# A nanobody against a bis(5'-nucleosyl)-tetraphosphatase

The target is the asymmetrical bis(5'-nucleosyl)-tetraphosphatase of Candidatus Jorgensenbacteria, and the binder is a 118-residue nanobody. Nothing here is measured in a laboratory: every structure is modelled, and every effect is judged from the predicted interface.

Target sequence: METEVCAGVIIYRRTRSGIKFLLLYHGGRYWNFPKGHATEGEKSFAAAIREVREETGLGQSDMRFLDWFRVQDRFVVVKNHKEVLKVVSYYLAETANPRVKISKEHQGYGWFLCRDALHFLIHQNLRTNLKRACDIIAKRYPENEDTQRTGKIAN

Starting design: QVQLQESGGGLVQAGGSLRLSCAASGTTSGIVQSGWYRQAPGKEREFVATIVRVGVTAYADSVKGRFTISRDNAKNTVYLQMNSLKPEDTAVYYCAVIVKGSNPRTYWGQGTQVTVSS

A model of the two together, with the target as the first chain:
Amino acid sequence: METEVCAGVIIYRRTRSGIKFLLLYHGGRYWNFPKGHATEGEKSFAAAIREVREETGLGQSDMRFLDWFRVQDRFVVVKNHKEVLKVVSYYLAETANPRVKISKEHQGYGWFLCRDALHFLIHQNLRTNLKRACDIIAKRYPENEDTQRTGKIAN
Amino acid sequence: QVQLQESGGGLVQAGGSLRLSCAASGTTSGIVQSGWYRQAPGKEREFVATIVRVGVTAYADSVKGRFTISRDNAKNTVYLQMNSLKPEDTAVYYCAVIVKGSNPRTYWGQGTQVTVSS
């Protein structure tokens, strides 16, 4: 069974209204994190950086990674009557740059609070990955969130 | 299995307003997201606004503060209120919905023309 390797980055930024996460709207179908296929010989972290630059215009210097964060999705799809194992790795990074230049493959983007982003992600594995990232970041920046006291903490 | 009918387009002067409607029929109970997209001549289709079942919305930067998406669940209808229209808003506006399932499906309307004159 052949394996396809993809990599992407869960990207967040701190705003006065809370911690917001980047989603891209792909192909008129669904919201997702920036991600794409690794090319032959490309390590997943390098692929993630390259795909984010291609899809969003954010380069490695725009992102500050949490070195220990990496989550992975594994699932089987059928292509041309053959089973293919898909492996998608996600890293986690902060950016201070809210300006995104989307590629032609995407019809939009947005910065969303965790609770809102969870509603836009229709696949359960993406929601699980985002929630883990949200929990980590909420612990990192707990005291300056006005929304915490009003019950607007993301679920 | 979902059919969409857009209405409310037309010709309007810059600074004016229009309200687009998208009525959904068929098997509508599975709709989890509804949205508006637009395509100007010679350009790629672009996202305008979306609303999910629980009411959370998202907007393209170019329309924030001017456009408002809303919905009436009893009528299975999604609206786009467009205020402070500019000539660059001229496009065919399309409604689209996402229906949940093991393989989520997107259904599109036929489009309605919006023309903003200076």

Residues are numbered sequentially along each chain, without an antibody numbering scheme. The starting nanobody sets CDR2 against a short target helix, with T50, V52, V54, V56 and A58 gathered around the target's D116, H119 and F120. Q33 of CDR1 hydrogen-bonds to the backbone of that helix, while CDR3 reaches the target's I122 and G28.

The framework also takes part. Its Y37 and D61 hydrogen-bond to the target's Y25 and Y109, respectively, and its F47 lies against W31, Q107 and G108. Each candidate is made from, and compared with, the best design so far, called the parent sequence.

Candidate 1 combines T50M, V52T and T106Y. In CDR2, T50 rests on the target's W31 and F120, and V52 on H119 and F120; in CDR3, T106 hydrogen-bonds to the backbone of the target's G28. The candidate ranks lower and has no reliable pose. Added bulk or a more polar position 52 could be responsible, but the effects cannot be separated.

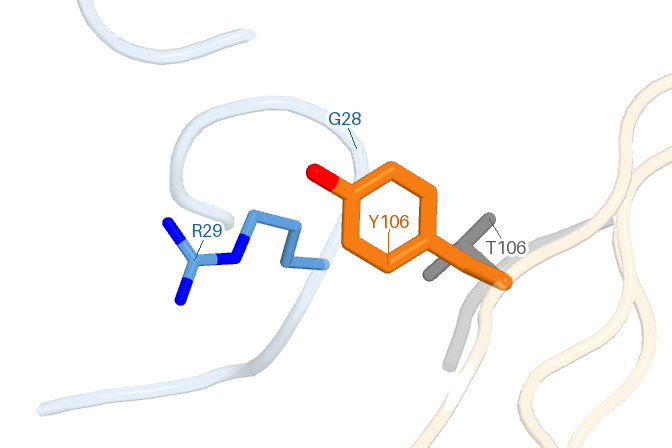
T106Y near the target's G28 and R29, overlaid on the parent pose, with the old side chain gray, the new one orange and target residues blue. Each close-up shows one of several predicted models, with close polar atoms joined by dashes; the text follows the consensus of the predictions, so the two can differ.

Candidate 2 makes the CDR2 replacements T50W, V54Q and A58M. T50 contacts the target's W31 and F120, V54 touches H119, and A58 sits against F112 and F120. It ranks below the parent sequence, and the model cannot place it with confidence. All three side chains grow, so crowding is plausible.

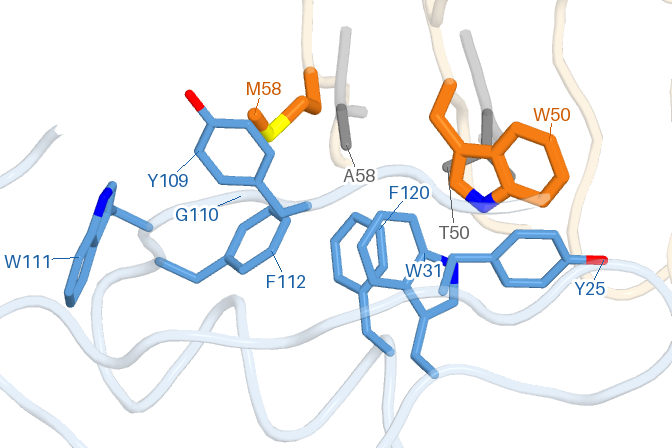
A58M and T50W among target residues including W31, F112 and F120.

Candidate 3 carries A58N alone, at the CDR2 alanine that meets the target's F112 and F120. The ranking falls, and no dependable pose emerges. Asparagine is larger and needs hydrogen-bond partners, which these aromatic rings probably supply poorly.

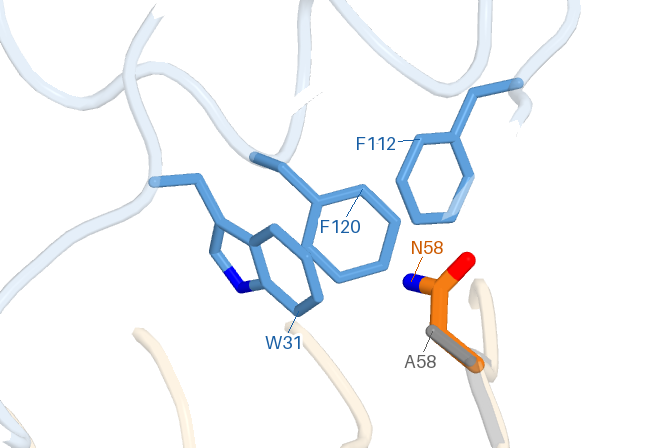
A58N overlaid on the parent pose, with the target's W31, F112 and F120.

Candidate 4 introduces V56F in CDR2, where valine lies against the target's D116 and F120. This one ranks lower, with its placement uncertain. The position stays nonpolar, which suggests that the ring's size or shape is the difficulty.

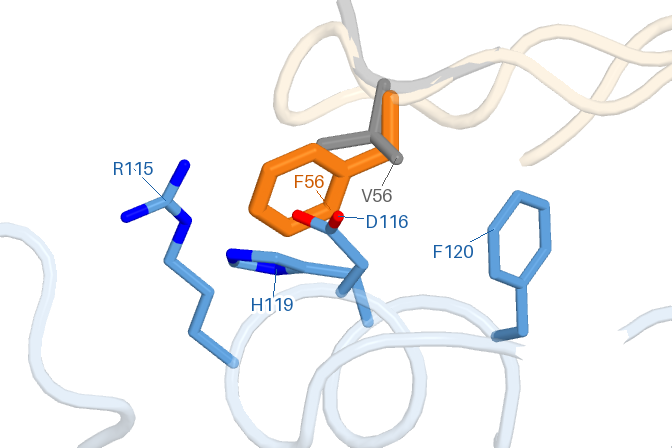
V56F beside the target's D116, H119 and F120, overlaid on the parent pose.

Candidate 5 carries Q33M, replacing the CDR1 amide that hydrogen-bonds to the backbone of the target's F120. It ranks lower and yields no trustworthy complex. Methionine has a similar reach but cannot make that bond, on which the starting arrangement may depend.

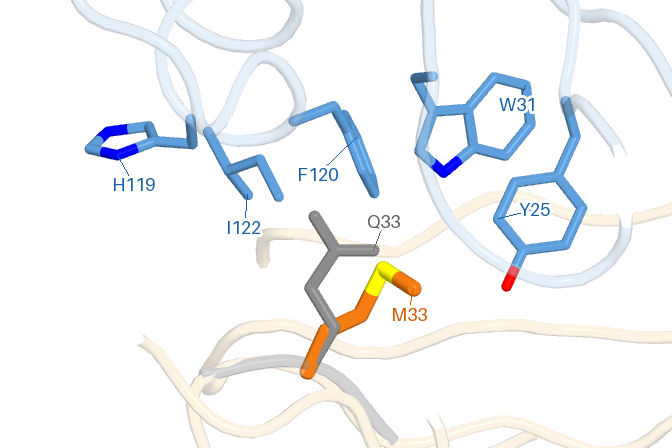
Q33M overlaid on the parent pose, near the target's H119, F120 and I122.

Candidate 6 makes the replacement V52I, adding one carbon to a CDR2 side chain that touches the target's H119 and F120. The parent sequence ranks above it. No convincing pose is found, so contacts cannot explain why so modest a change costs rank.

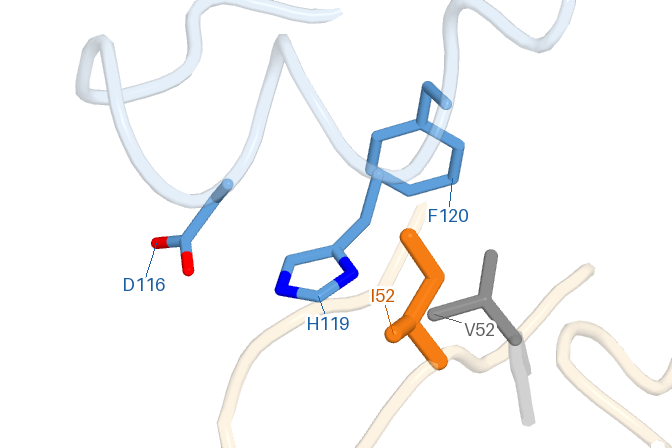
V52I with the target's D116, H119 and F120.

Candidate 7 carries Q33G, removing the CDR1 side chain that bonds to the target's F120 backbone. It ranks lower, and its docking is uncertain. As with methionine, the lost hydrogen bond may matter in this arrangement, and glycine could also loosen the loop.

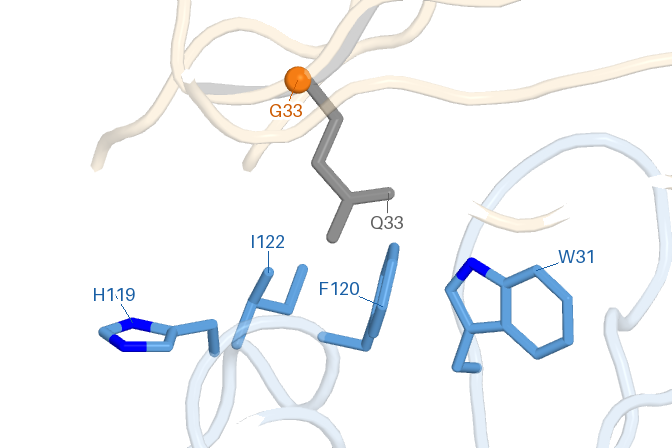
Q33G overlaid on the parent pose, with the target's W31, H119, F120 and I122.

Candidate 8 joins Q33M, V56F and A58F. The original residues all meet the target's F120, Q33 through its backbone; V56 also touches D116, and A58 touches F112. The combination ranks lower, without a reliable pose. Q33M and V56F each cost rank alone, so little can be learned about A58F.

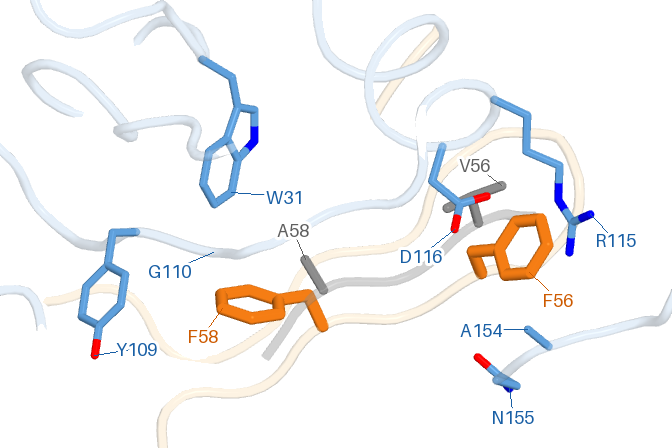
V56F and A58F with target residues including W31, Y109, R115 and D116.

Candidate 9 combines V52I, V54R and T106S. In CDR2, V52 contacts the target's H119 and F120 and V54 contacts H119, while T106 of CDR3 bonds to the G28 backbone. It ranks far higher and becomes the parent sequence, in a shifted pose. R54 forms a salt bridge with the target's D116 and lies against R115 despite their like charges. I52 adds D116 to its contacts, and S106 has no lasting partner.

Elsewhere, the binder's Q33 gains a hydrogen bond to the H119 backbone, F47 gains a backbone hydrogen bond to Q107, and D61 meets I102, while Y37 loses its bond to Y25. Since V52I alone ranks lower, the gain appears to need one or both of its companions. The salt bridge is an attractive explanation, but no candidate isolates it.

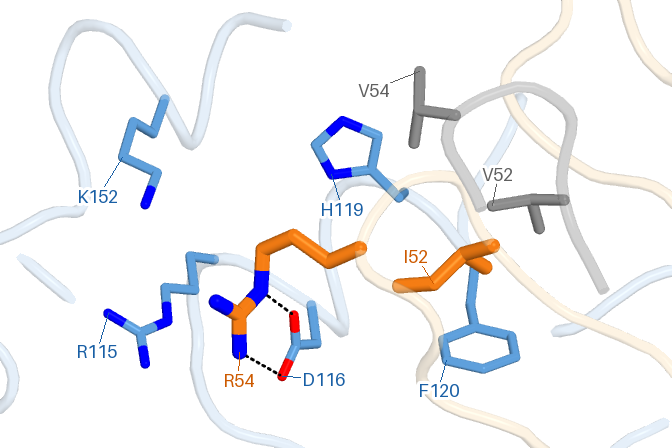
V52I and V54R with the target's R115, D116, H119 and F120.

Candidate 10 introduces T50P at the CDR2 threonine resting on the target's W31 and F120. The result ranks lower. Proline keeps F120 but loses W31. The binder also gives up Q33's bond to F120, A58's contact with F120 and D61's with I102, although F47 gains G108. Proline restricts the backbone and lacks an amide hydrogen, so it may distort the surface that supports these contacts.

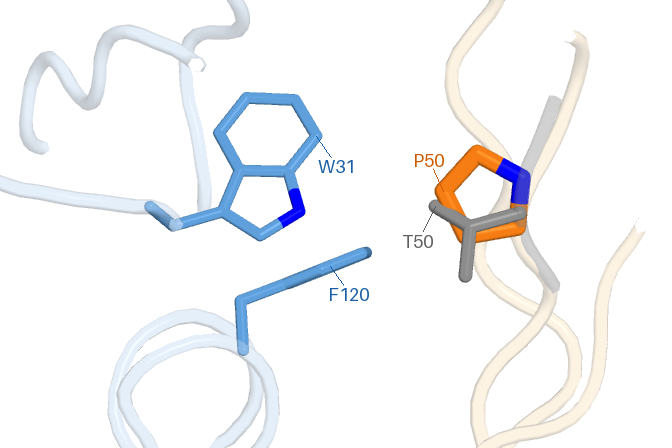
T50P with the target's W31 and F120.

Candidate 11 carries I52R, at the CDR2 position lying against the target's D116, H119 and F120. It ranks far lower, and no credible pose remains. Although D116 offers an opposite charge, R54 already pairs with it, and a position so close to F120 probably suits a nonpolar side chain better.

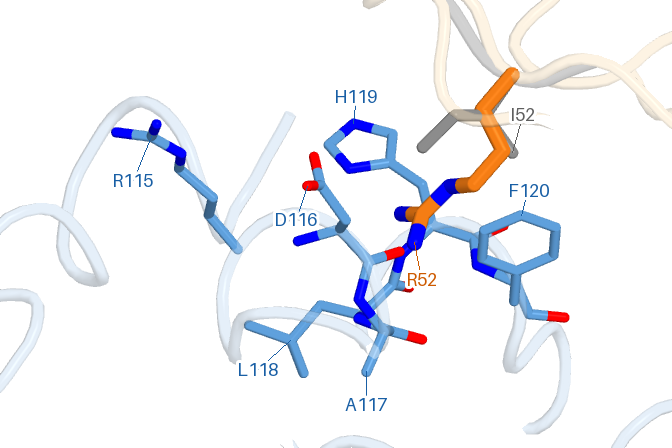
I52R overlaid on the parent pose, beside target residues R115 to F120.

Candidate 12 makes I52T, V56I and K100D. In CDR2, I52 touches the target's D116, H119 and F120, and V56 now touches F112, D116 and F120; K100 in CDR3 has no persistent contact. The ranking drops sharply, with no secure placement. Less nonpolar surface at 52 is one possible cause, but added bulk at 56 and the charge reversal cannot be excluded.

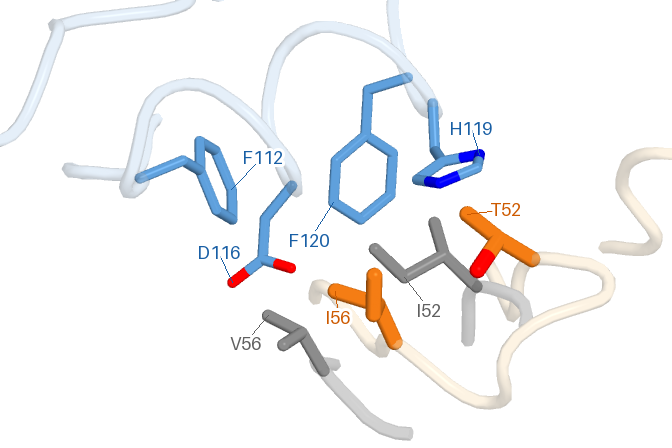
V56I and I52T with the target's F112, D116, H119 and F120.

Candidate 13 combines Q33T, I52F and N103S. Q33 of CDR1 bonds to the backbone of the target's H119 and F120, I52 of CDR2 rests on D116, H119 and F120, and N103 of CDR3 has no regular partner. It ranks far higher, and all three replacements enter the parent sequence. The pose shifts again: F52 lies against F112, D116 and F120, while T33 only grazes F120 and S103 brushes R127.

In the framework, Y37 gains a hydrogen bond to the target's W31, R45 bonds to the G28 backbone, and E44 meets Q107. F47 loses contacts with Q107, and V56 leaves F112. Aromatic packing by F52 may drive the gain, though the credit is shared. The glutamine's hydrogen bonds are evidently dispensable in this arrangement.

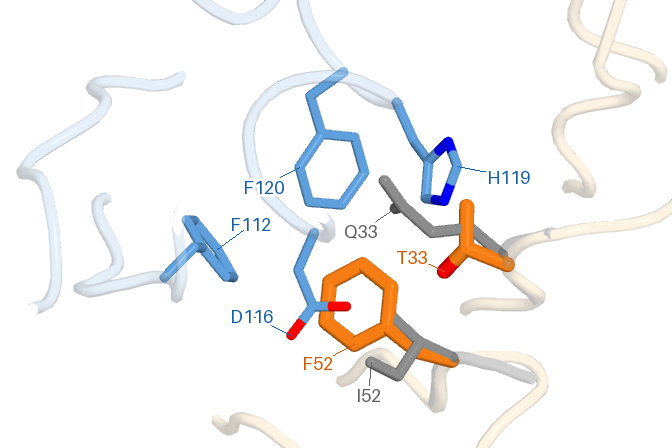
I52F and Q33T with the target's F112, D116, H119 and F120, the old binder overlaid on the new pose.

Candidate 14 makes P104W in CDR3, where proline now rests against the target's R127. It ranks higher and is carried forward. Tryptophan keeps R127 and extends over L118, H119 and I122. Nearby, the binder's T33 settles against F120, F52 reaches H119, and I98 meets I122. The broad indole ring likely covers a largely nonpolar patch that proline is too small to span.

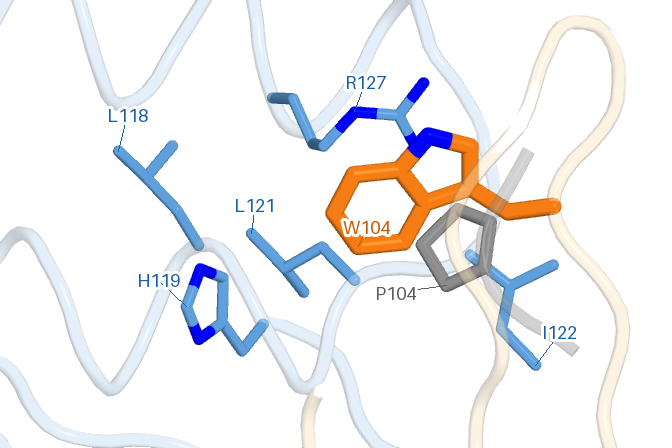
P104W with the target's L118, H119, L121, I122 and R127.

Candidate 15 combines V32I, R54S and A58G. V32 of CDR1 touches the target's H119; in CDR2, R54 pairs with D116 beside R115, and A58 has only a faint contact with F112. This candidate ranks far lower and cannot be docked with confidence. Serine cannot make the salt bridge, which is a plausible cause, although the other replacements may contribute.

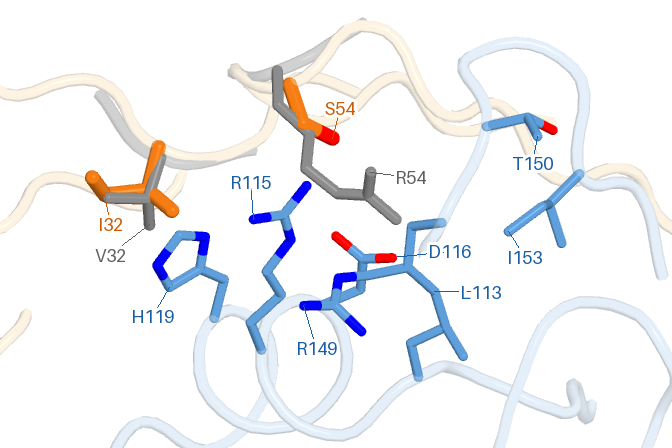
R54S and V32I overlaid on the parent pose, with target residues including R115, D116 and H119.

Candidate 16 carries R105N, at a CDR3 arginine that only skims the target's I122. It falls far below the parent sequence, with no reliable pose. So slight a contact does not explain the loss; arginine may instead help shape the loop that presents W104.

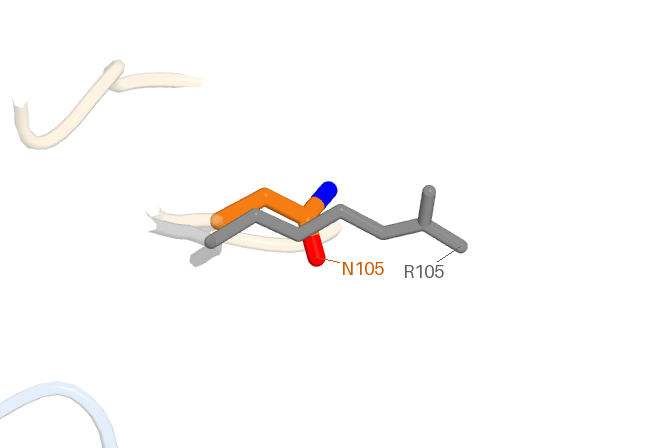
R105N overlaid on the parent pose, with no target residue close enough to be drawn.

The best design overall is candidate 14, which carries Q33T, V52F, V54R, N103S, P104W and T106S relative to the start. It ranks far higher than the starting design, and its interface is predicted with confidence.

Final design: QVQLQESGGGLVQAGGSLRLSCAASGTTSGIVTSGWYRQAPGKEREFVATIFRRGVTAYADSVKGRFTISRDNAKNTVYLQMNSLKPEDTAVYYCAVIVKGSSWRSYWGQGTQVTVSS

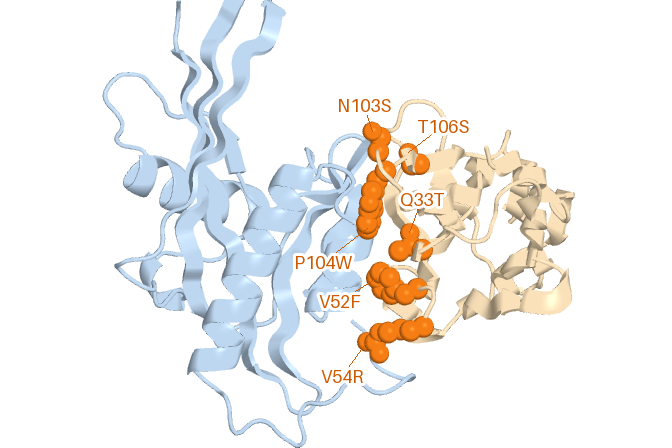
The final complex, with the target pale blue, the binder pale orange and the side chains that differ from the start as orange spheres.

The predictions favor a binder that surrounds the target's helix from R115 to F120 with mostly nonpolar side chains and a well-placed positive charge. An aromatic residue at binder position 52 covers F112, H119 and F120, arginine at 54 pairs with D116, and tryptophan at 104 spans L118, H119, I122 and R127. Of these, only the tryptophan's benefit is shown in isolation. The binder's V32, T33, T50 and I98 fill in around the helix, while framework residues Y37, E44 to F47 and D61 hold the neighboring surface formed by the target's Y25, G28, W31, Q107 and Y109.

The predictions also favor keeping the compact T50, V56 and A58 of the binder, along with R105 despite its marginal contact. They argue against proline at 50, arginine at 52, phenylalanine at 56 and asparagine at 58. These preferences may depend on the surrounding sequence, since both V52I and the removal of Q33 rank lower alone yet appear in combinations that rank far higher.